# Mutating a nanobody against a Burkholderia MafI family immunity protein

Target, a MafI family immunity protein from Burkholderia (possibly one domain of it): MEDLERLRVLGEGFDGRLSENEIKFALGYIDFNEAPLALDALCNYICEHDVGVSMDEYGEIILLNGNFGYPLGRKIISYLKNLISSDQ

Starting nanobody, numbered sequentially along the chain: AVQLQASGGGFVQPGGSLRLSCAASGFTVSDNAMGWFRQAPGKEREFVSSIFRIGGSTNYADSVKGRFTISRDNSKNTVYLQMNSLRAEDTATYYCAKIEYLGGLKTKYYWGQGTQVTVSS

Predicted starting complex, target first:
């Protein structure tokens, strides 16, 4: 599957946990050929809202982070990992 | 009480630069997401730029990307908007905001008073 399509599917999967406007803003970066910024914006919204993430979602984020040249900083990655733990 | 005081607006010719400042009191800038918004006469308020709390990542409306830069100085509890290559369409009242992400599809904005930016030859 194309990495851009994976990113769209990931972002759209947060419907109901993030607002439609936040998802559209983040994923809108894809349309401007800025997919790394799209991933970064999406993950920042997830962290700012303290949104729970599944292990599968975390894995997808880490995969895409690598594929897009590591736009996510260590602080965001560490924060996201704690959002998995809060789902226990 | 949360207070935000925006300043640095003024008259400038196309191609010019301005730096807006937003001094905050009642909260710590580095512990919060912060943003700049603008409203031209007869138009709705629109997003300009933001800086996130946790990672400090910045975002820009497409219309200002590459020309405007948001930053913060935590020692002065102040947020800035550096505006370069100004155009007539940048003319607006500029507002800074504290942005509070509350989960559950809720976001709250705390607005400062606006500062006028006028770009005209």
């Amino acid at each position: 599957m194309e990495d851009l399509e994976r990113l769209r599917v990931l972002g759209e999967g947060f419907d109901g946990r993030l607002s439609e406007n936040e998802i559209k803003f983040a994923l809108g970066y894809i349309d401007f050929n800025e997919a790394p910024l799209a991933l970064d914006a999406l993950c920042n919204y997830i962290c700012e809202h303290d949104v729970g993430v599944s292990m599968d979602e975390y894995g997808e984020i880490i995969l895409l982070n690598g594929n897009f040249g590591y736009p996510l900083g260590r602080k965001i990655i560490s924060y996201l990992k704690n959002l998995i733990s809060s789902d226990q | 009480a949360v207070q935000l005081q925006a300043s640095g607006g003024g008259f400038v010719q196309p191609g010019g630069s301005l730096r807006l400042s937003c001094a905050a009191s009642g909260f710590t800038v580095s512990d919060n997401a912060m943003g700049w918004f603008r409203q031209a006469p007869g138009k709705e308020r629109e997003f300009v730029s933001s800086i996130f709390r946790i990672g400090g990542s910045t975002n820009y409306a497409d219309s200002v990307k590459g020309r405007f830069t948001i930053s913060r100085d935590n020692s002065k509890n102040t947020v800035y908007l550096q505006m370069n290559s100004l155009r007539a369409e940048d003319t607006a009242t500029y507002y800074c905001a504290k942005i509070e992400y509350l989960g559950g599809l809720k976001t709250k904005y705390y607005w400062g008073q606006g500062t006028q930016v006028t770009v005209s030859s």

All structures and outcomes here are predictions, with no experimental measurements behind them.

## Design 1: R53N

Q: What happens when the binder's R53, in CDR2, becomes a shorter, neutral asparagine?

A: R53N ranks far worse than the start. R53 forms a salt bridge and a backbone hydrogen bond with target E48, whereas the mutant cannot be placed reliably on the target. The charge pair probably helps anchor CDR2. The starting nanobody remains the working design.

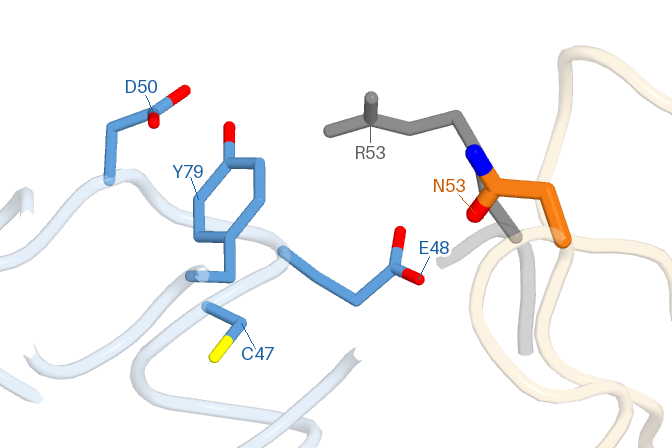
R53N overlaid on the earlier pose, with the old side chain gray, the new one orange, and target C47, E48, D50 and Y79 blue. Throughout, dashed lines are the polar contacts of just the one model drawn; the text goes by what most predictions agree on, which may be fewer bonds.

## Design 2: S57M

Q: How does the binder fare with methionine in place of the small, polar S57 of CDR2?

A: S57M brings a large predicted loss. Hydrogen bonds to target D40 and N44 give way to packing against A41, N44 and Y45, and the nanobody shifts. Binder R53 moves its salt bridge from target E48 to D50, and binder F47 leaves target F25. This polar spot seems to lack room for methionine in the original pose.

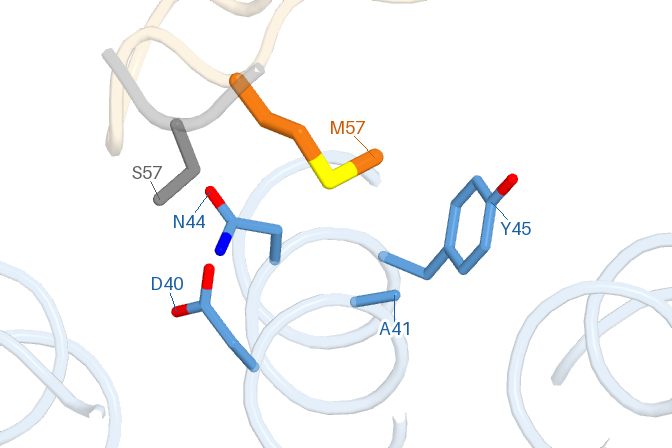
S57M beside target D40, A41, N44 and Y45.

## Design 3: F52L

Q: What does exchanging the aromatic F52 of CDR2 for leucine do?

A: F52L is predicted to impair binding severely. The phenylalanine lies against target N44, Y45 and E48, and no dependable pose emerges without it. Leucine is also hydrophobic, so the breadth and flatness of the ring are likely what suit this helix surface.

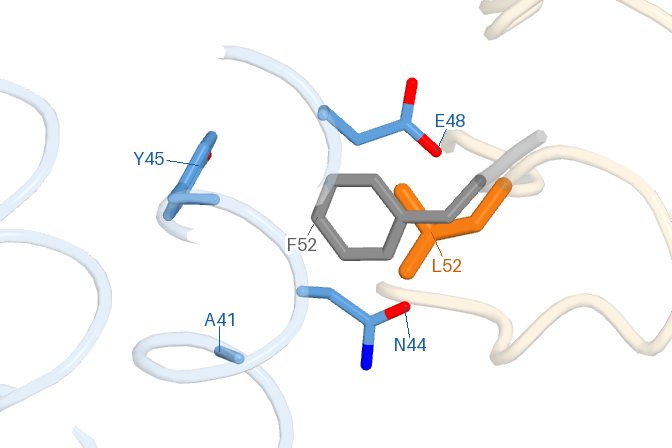
F52L overlaid on the earlier pose, with target A41, N44, Y45 and E48.

## Design 4: I54M

Q: What if the branched I54 of CDR2 becomes an unbranched methionine?

A: I54M underperforms in silico by a wide margin. Like isoleucine, methionine touches target C47, K75, I76 and Y79 and makes a backbone hydrogen bond to E48. It loses the packing against E48, which binder R53 picks up, and the backbone bond to target K75. A flexible chain may fill this site less snugly.

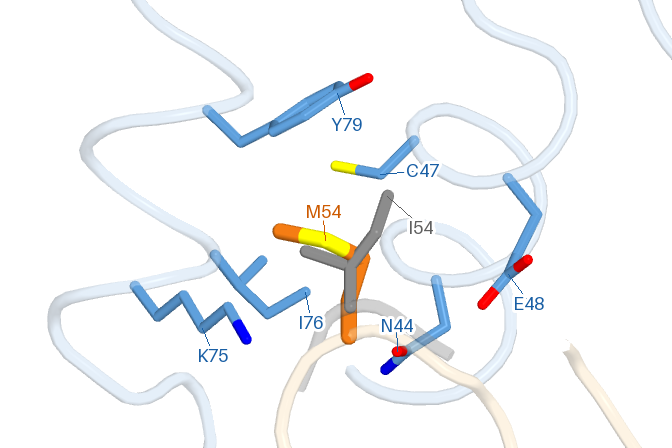
I54M among target N44, C47, E48, K75, I76 and Y79.

## Design 5: N59V

Q: What follows from replacing the polar N59 of CDR2 with valine?

A: N59V ranks better and is carried forward into the working design. Asparagine rests against target F25 and hydrogen-bonds to Y29, while valine keeps only the F25 contact. A compact hydrophobic group plausibly suits that aromatic neighbor better than an amide, which is costly to remove from water.

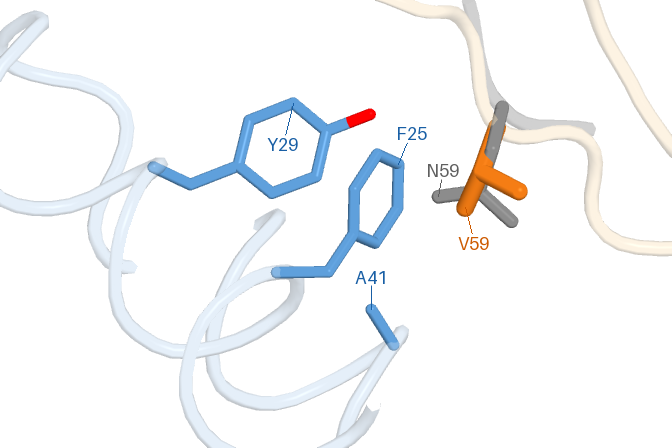
N59V beside target F25, Y29 and A41.

## Design 6: I54K

Q: With V59 in place, how does a positively charged lysine fare at CDR2 position 54?

A: The predicted effect of I54K is strongly negative. In the working design, I54 nestles among target C47, E48, I76 and Y79, but lysine finds no lasting contact. The pose moves, and binder R53 loses its salt bridge to target E48. This largely hydrophobic site probably cannot accommodate a long, charged side chain.

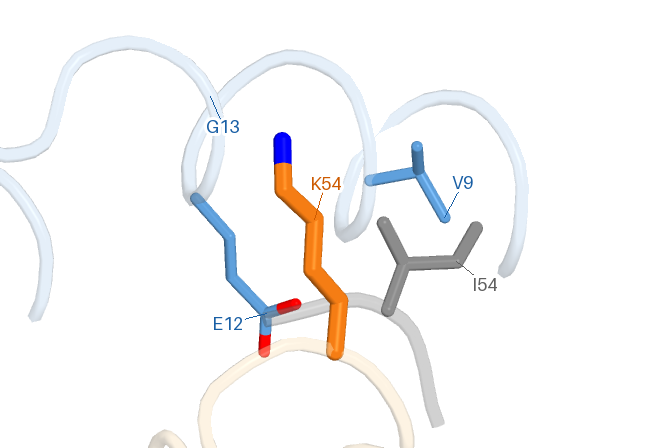
I54K with the old binder overlaid on the new pose, near target V9, E12 and G13.

## Design 7: T107V

Q: What happens when T107 in CDR3 becomes valine, trading a hydroxyl for a methyl?

A: T107V ranks worse. Threonine only grazes target E22 and H49, and valine grazes H49 alone. Elsewhere, binder Y101 loses its packing with target Y45, binder G103 loses its hydrogen bond to target H49, and binder L105 trades target S19 for R17. The threonine may help hold CDR3 in shape.

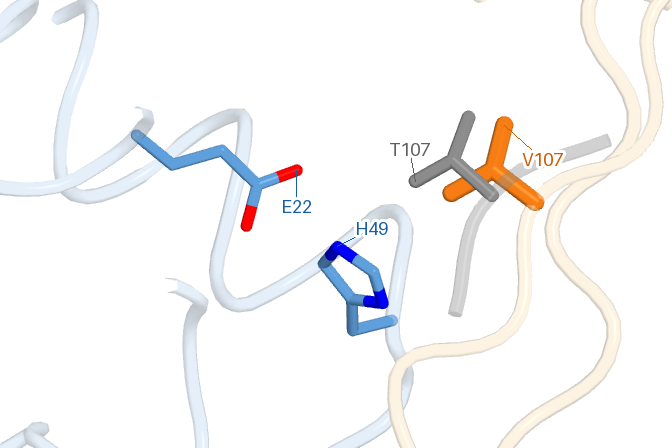
T107V near target E22 and H49.

## Design 8: L105M

Q: How does methionine compare with leucine at CDR3 position 105?

A: L105M ranks about the same, and the working design keeps leucine. Both side chains lie against the target loop at G16, L18 and S19, which suggests that either hydrophobic shape covers this patch adequately.

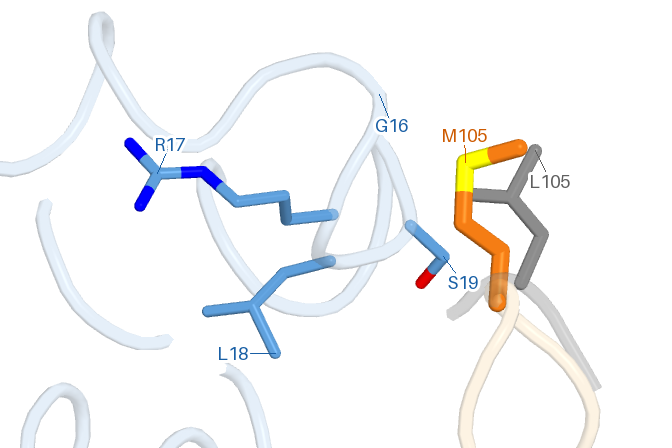
L105M beside target G16, R17, L18 and S19.

## Design 9: G55S

Q: What comes of giving G55 in CDR2 a serine side chain?

A: G55S is predicted to improve binding, so the working design becomes G55S+N59V. Glycine merely brushes target K75, whereas serine hydrogen-bonds to target N44 and sits against I76. Binder S57 gives up its own bond to that asparagine, so the benefit may come from the added packing or a better-placed hydrogen bond.

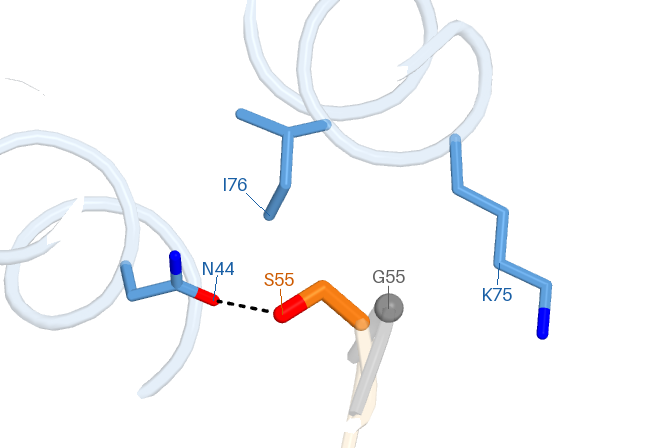
G55S with target N44, K75 and I76.

## Design 10: I54T

Q: How does threonine, branched like isoleucine but polar, do at CDR2 position 54?

A: I54T ranks far worse than the working design. Isoleucine contacts target C47, E48, I76 and Y79, while the mutant has no trustworthy pose to compare. A smaller side chain bearing a hydroxyl is presumably a poor match for these mostly nonpolar neighbors.

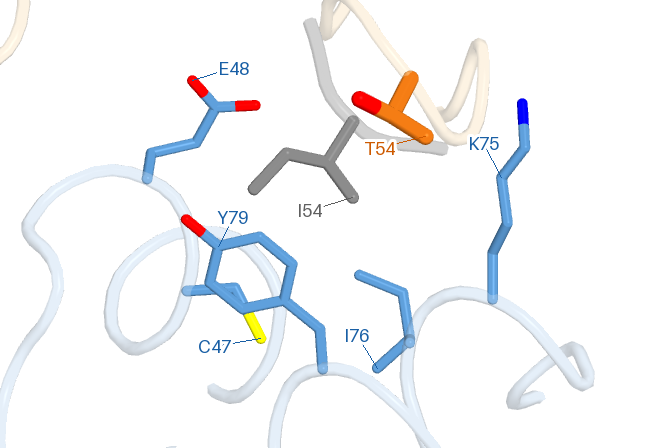
I54T overlaid on the earlier pose, with target C47, E48, K75, I76 and Y79.

## Design 11: I54V

Q: What about valine, one carbon smaller than isoleucine, at the same binder position?

A: I54V gives a predicted loss, though a milder one than the earlier mutations here. Valine retains the contacts with target C47, I76 and Y79 and the backbone hydrogen bond to E48, but no longer packs against E48. It appears to have suitable chemistry with too little reach.

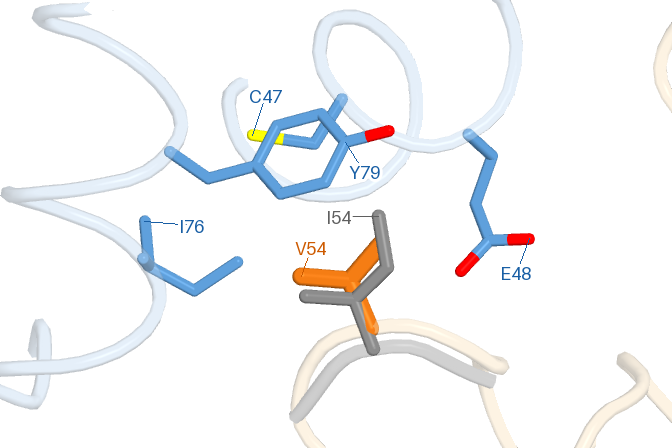
I54V among target C47, E48, I76 and Y79.

## Design 12: G103R

Q: What happens when G103 in CDR3 becomes a large, charged arginine?

A: The predicted effect of G103R is neutral, and glycine stays. Its backbone hydrogen bond to target H49 is lost in the mutant, where arginine only skims that residue. The backbone of binder L102 bonds to the histidine instead, which may compensate.

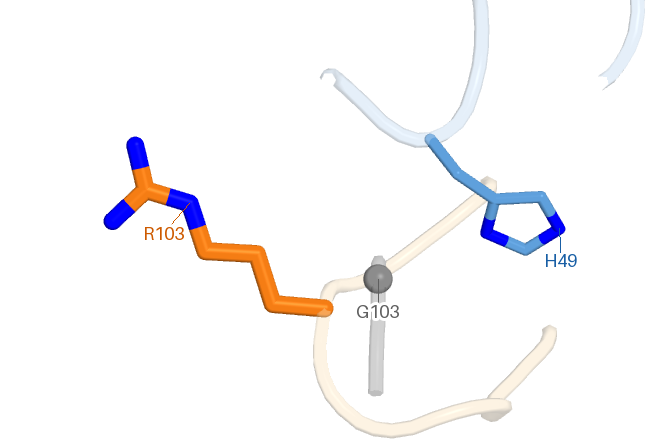
G103R next to target H49.

## Design 13: Y101F

Q: What does removing the hydroxyl from Y101 in CDR3 do?

A: Y101F performs about equally in silico and is not adopted. Phenylalanine covers target Y45, E48 and H49 as tyrosine does, so the hydroxyl looks dispensable. A salt bridge also appears between binder framework residue K65 and target E34, with no evident benefit.

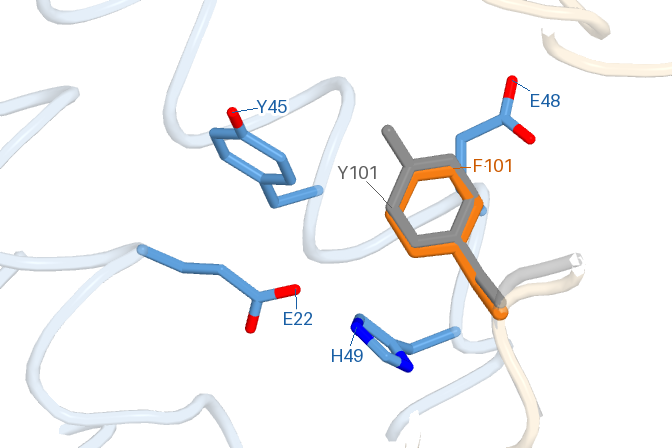
Y101F with target E22, Y45, E48 and H49.

## Design 14: F52L

Q: How does leucine fare at CDR2 position 52 now that the binder carries G55S+N59V?

A: F52L again ranks far worse. F52 still rests on target N44, Y45 and E48 in the working design, and the leucine version again lacks a reliable placement. The nearby mutations apparently do not relieve the need for the ring.

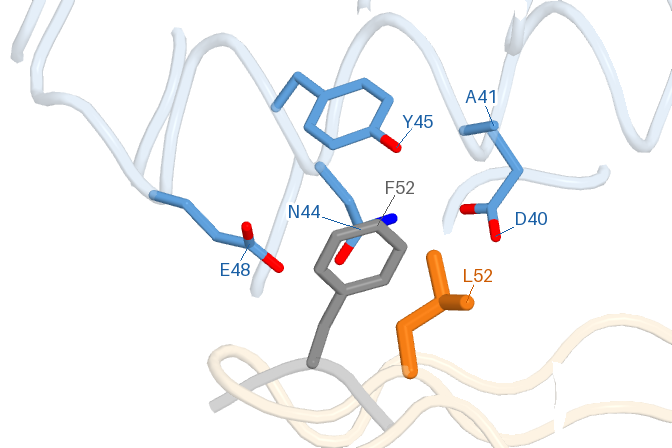
F52L beside target D40, A41, N44, Y45 and E48.

## Design 15: Y101E

Q: What if the aromatic Y101 of CDR3 becomes a negatively charged glutamate?

A: A large predicted loss follows from Y101E. Glutamate still touches target E48 and H49 but loses Y45. Binder I54 also stops packing against target E48, and binder G103 loses its bond to target H49. Removing the ring is the likely cause, perhaps compounded by repulsion from target E48.

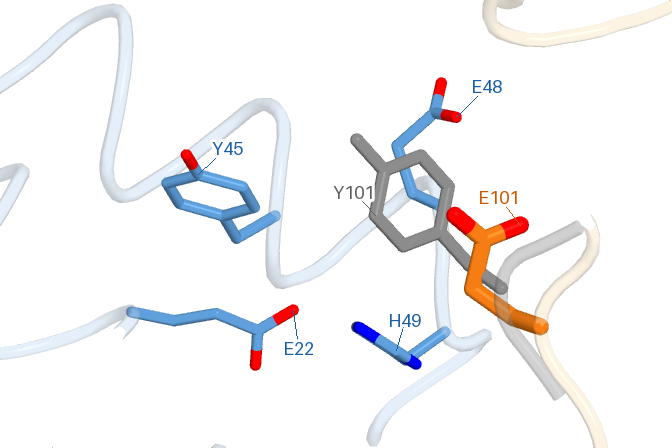
Y101E with target E22, Y45, E48 and H49.

## Design 16: I54P

Q: What is the effect of a rigid proline at CDR2 position 54?

A: I54P is predicted to impair binding greatly, and its pose is uncertain. Besides packing into its site, I54 makes a backbone hydrogen bond to target E48. Proline has no backbone NH to donate and restricts loop geometry, so it could disrupt both interactions.

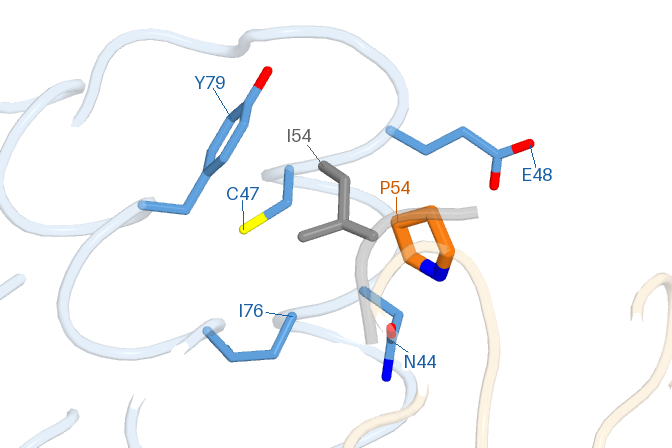
I54P overlaid on the earlier pose, with target N44, C47, E48, I76 and Y79.

## Design 17: G103L

Q: How does a hydrophobic leucine do in place of G103 in CDR3?

A: G103L leaves the ranking essentially unchanged and is not kept. Leucine reaches target V51, and the backbone hydrogen bond to target H49 again passes from binder position 103 to L102. Together with the arginine result, this suggests a position with room to spare and little to gain.

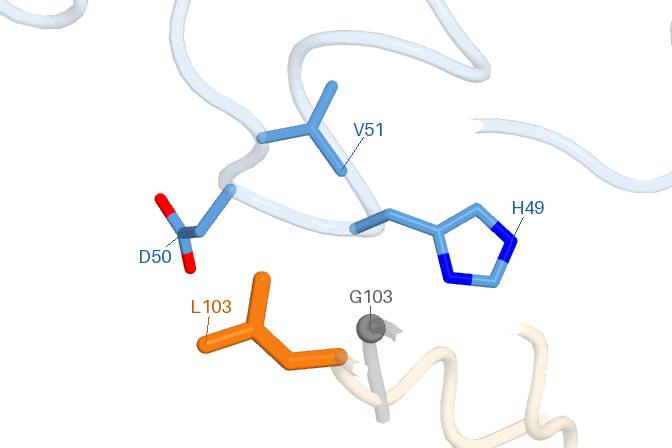
G103L near target H49, D50 and V51.

## Design 18: V59Y

Q: What follows from enlarging V59 in CDR2 to tyrosine?

A: V59Y underperforms heavily in silico. Valine contacts only target F25. Tyrosine adds packing with target Y29, L37, D40 and A41, plus hydrogen bonds to D40 and the backbones of L37 and A41. These contacts do not explain the result, although crowding or burial of the charged D40 might contribute.

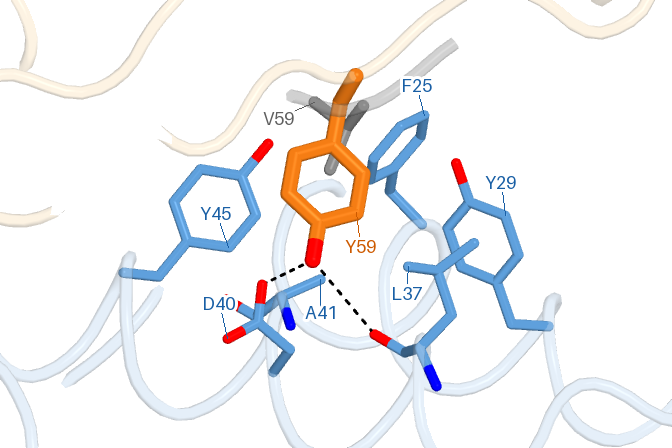
V59Y among target F25, Y29, L37, D40, A41 and Y45.

## Design 19: Y101N

Q: What happens with a small, neutral asparagine at CDR3 position 101?

A: Y101N ranks far worse. Asparagine touches target H49 and hydrogen-bonds to the backbone of E48, but lacks tyrosine's packing with Y45 and E48. CDR2 also changes: binder R53 gains bonds to target C47 and D50, while binder I54 loses its packing with target C47 and E48. Since phenylalanine is tolerated here and both polar replacements are not, the ring seems to be what matters.

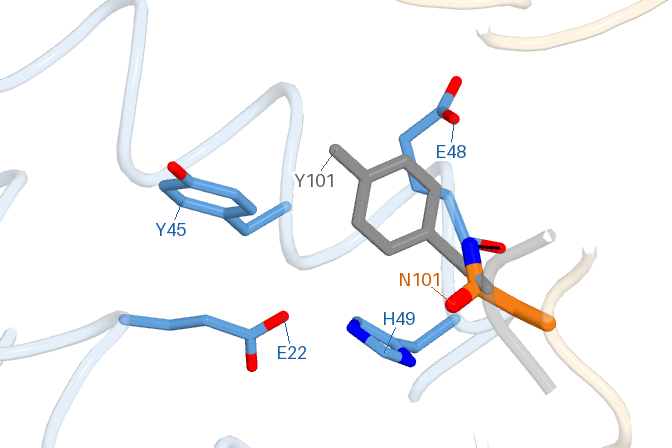
Y101N with target E22, Y45, E48 and H49.

## The final design and what the target wants

The best design overall is G55S+N59V, from design 9. It ranks far better than the start, and its interface is predicted with confidence.

Final sequence: AVQLQASGGGFVQPGGSLRLSCAASGFTVSDNAMGWFRQAPGKEREFVSSIFRISGSTVYADSVKGRFTISRDNSKNTVYLQMNSLRAEDTATYYCAKIEYLGGLKTKYYWGQGTQVTVSS

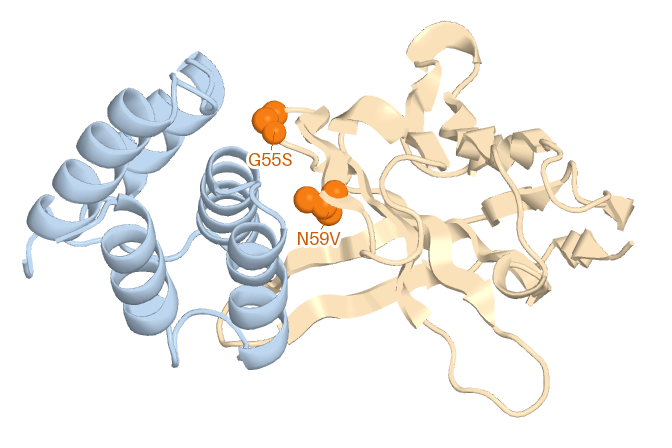
The final complex, with the target pale blue, the binder pale orange and the side chains of G55S+N59V as orange spheres.

The predictions favor a binder whose CDR2 fits closely against the target helix bearing N44, Y45, C47 and E48. On the binder, that means an aromatic F52, a positive R53 to pair with target E48, and a branched, hydrophobic I54 that also reaches target I76 and Y79. Every replacement tried for I54 ranks worse, valine least so. Small hydrogen-bonding serines suit binder positions 55 and 57, facing target N44 and D40, and a compact valine suits position 59, against target F25.

In CDR3, the predictions favor an aromatic ring at 101, either tyrosine or phenylalanine, over target Y45, E48 and H49, and they prefer threonine to valine at binder position 107. Position 103 accepts arginine or leucine and position 105 accepts methionine, without predicted gain.

The models argue against removing the binder's rings at 52 and 101, swapping R53 for neutral asparagine, putting a polar, charged, flexible or proline residue at 54, and adding bulk at 57 or 59, even when the larger side chain touches more of the target.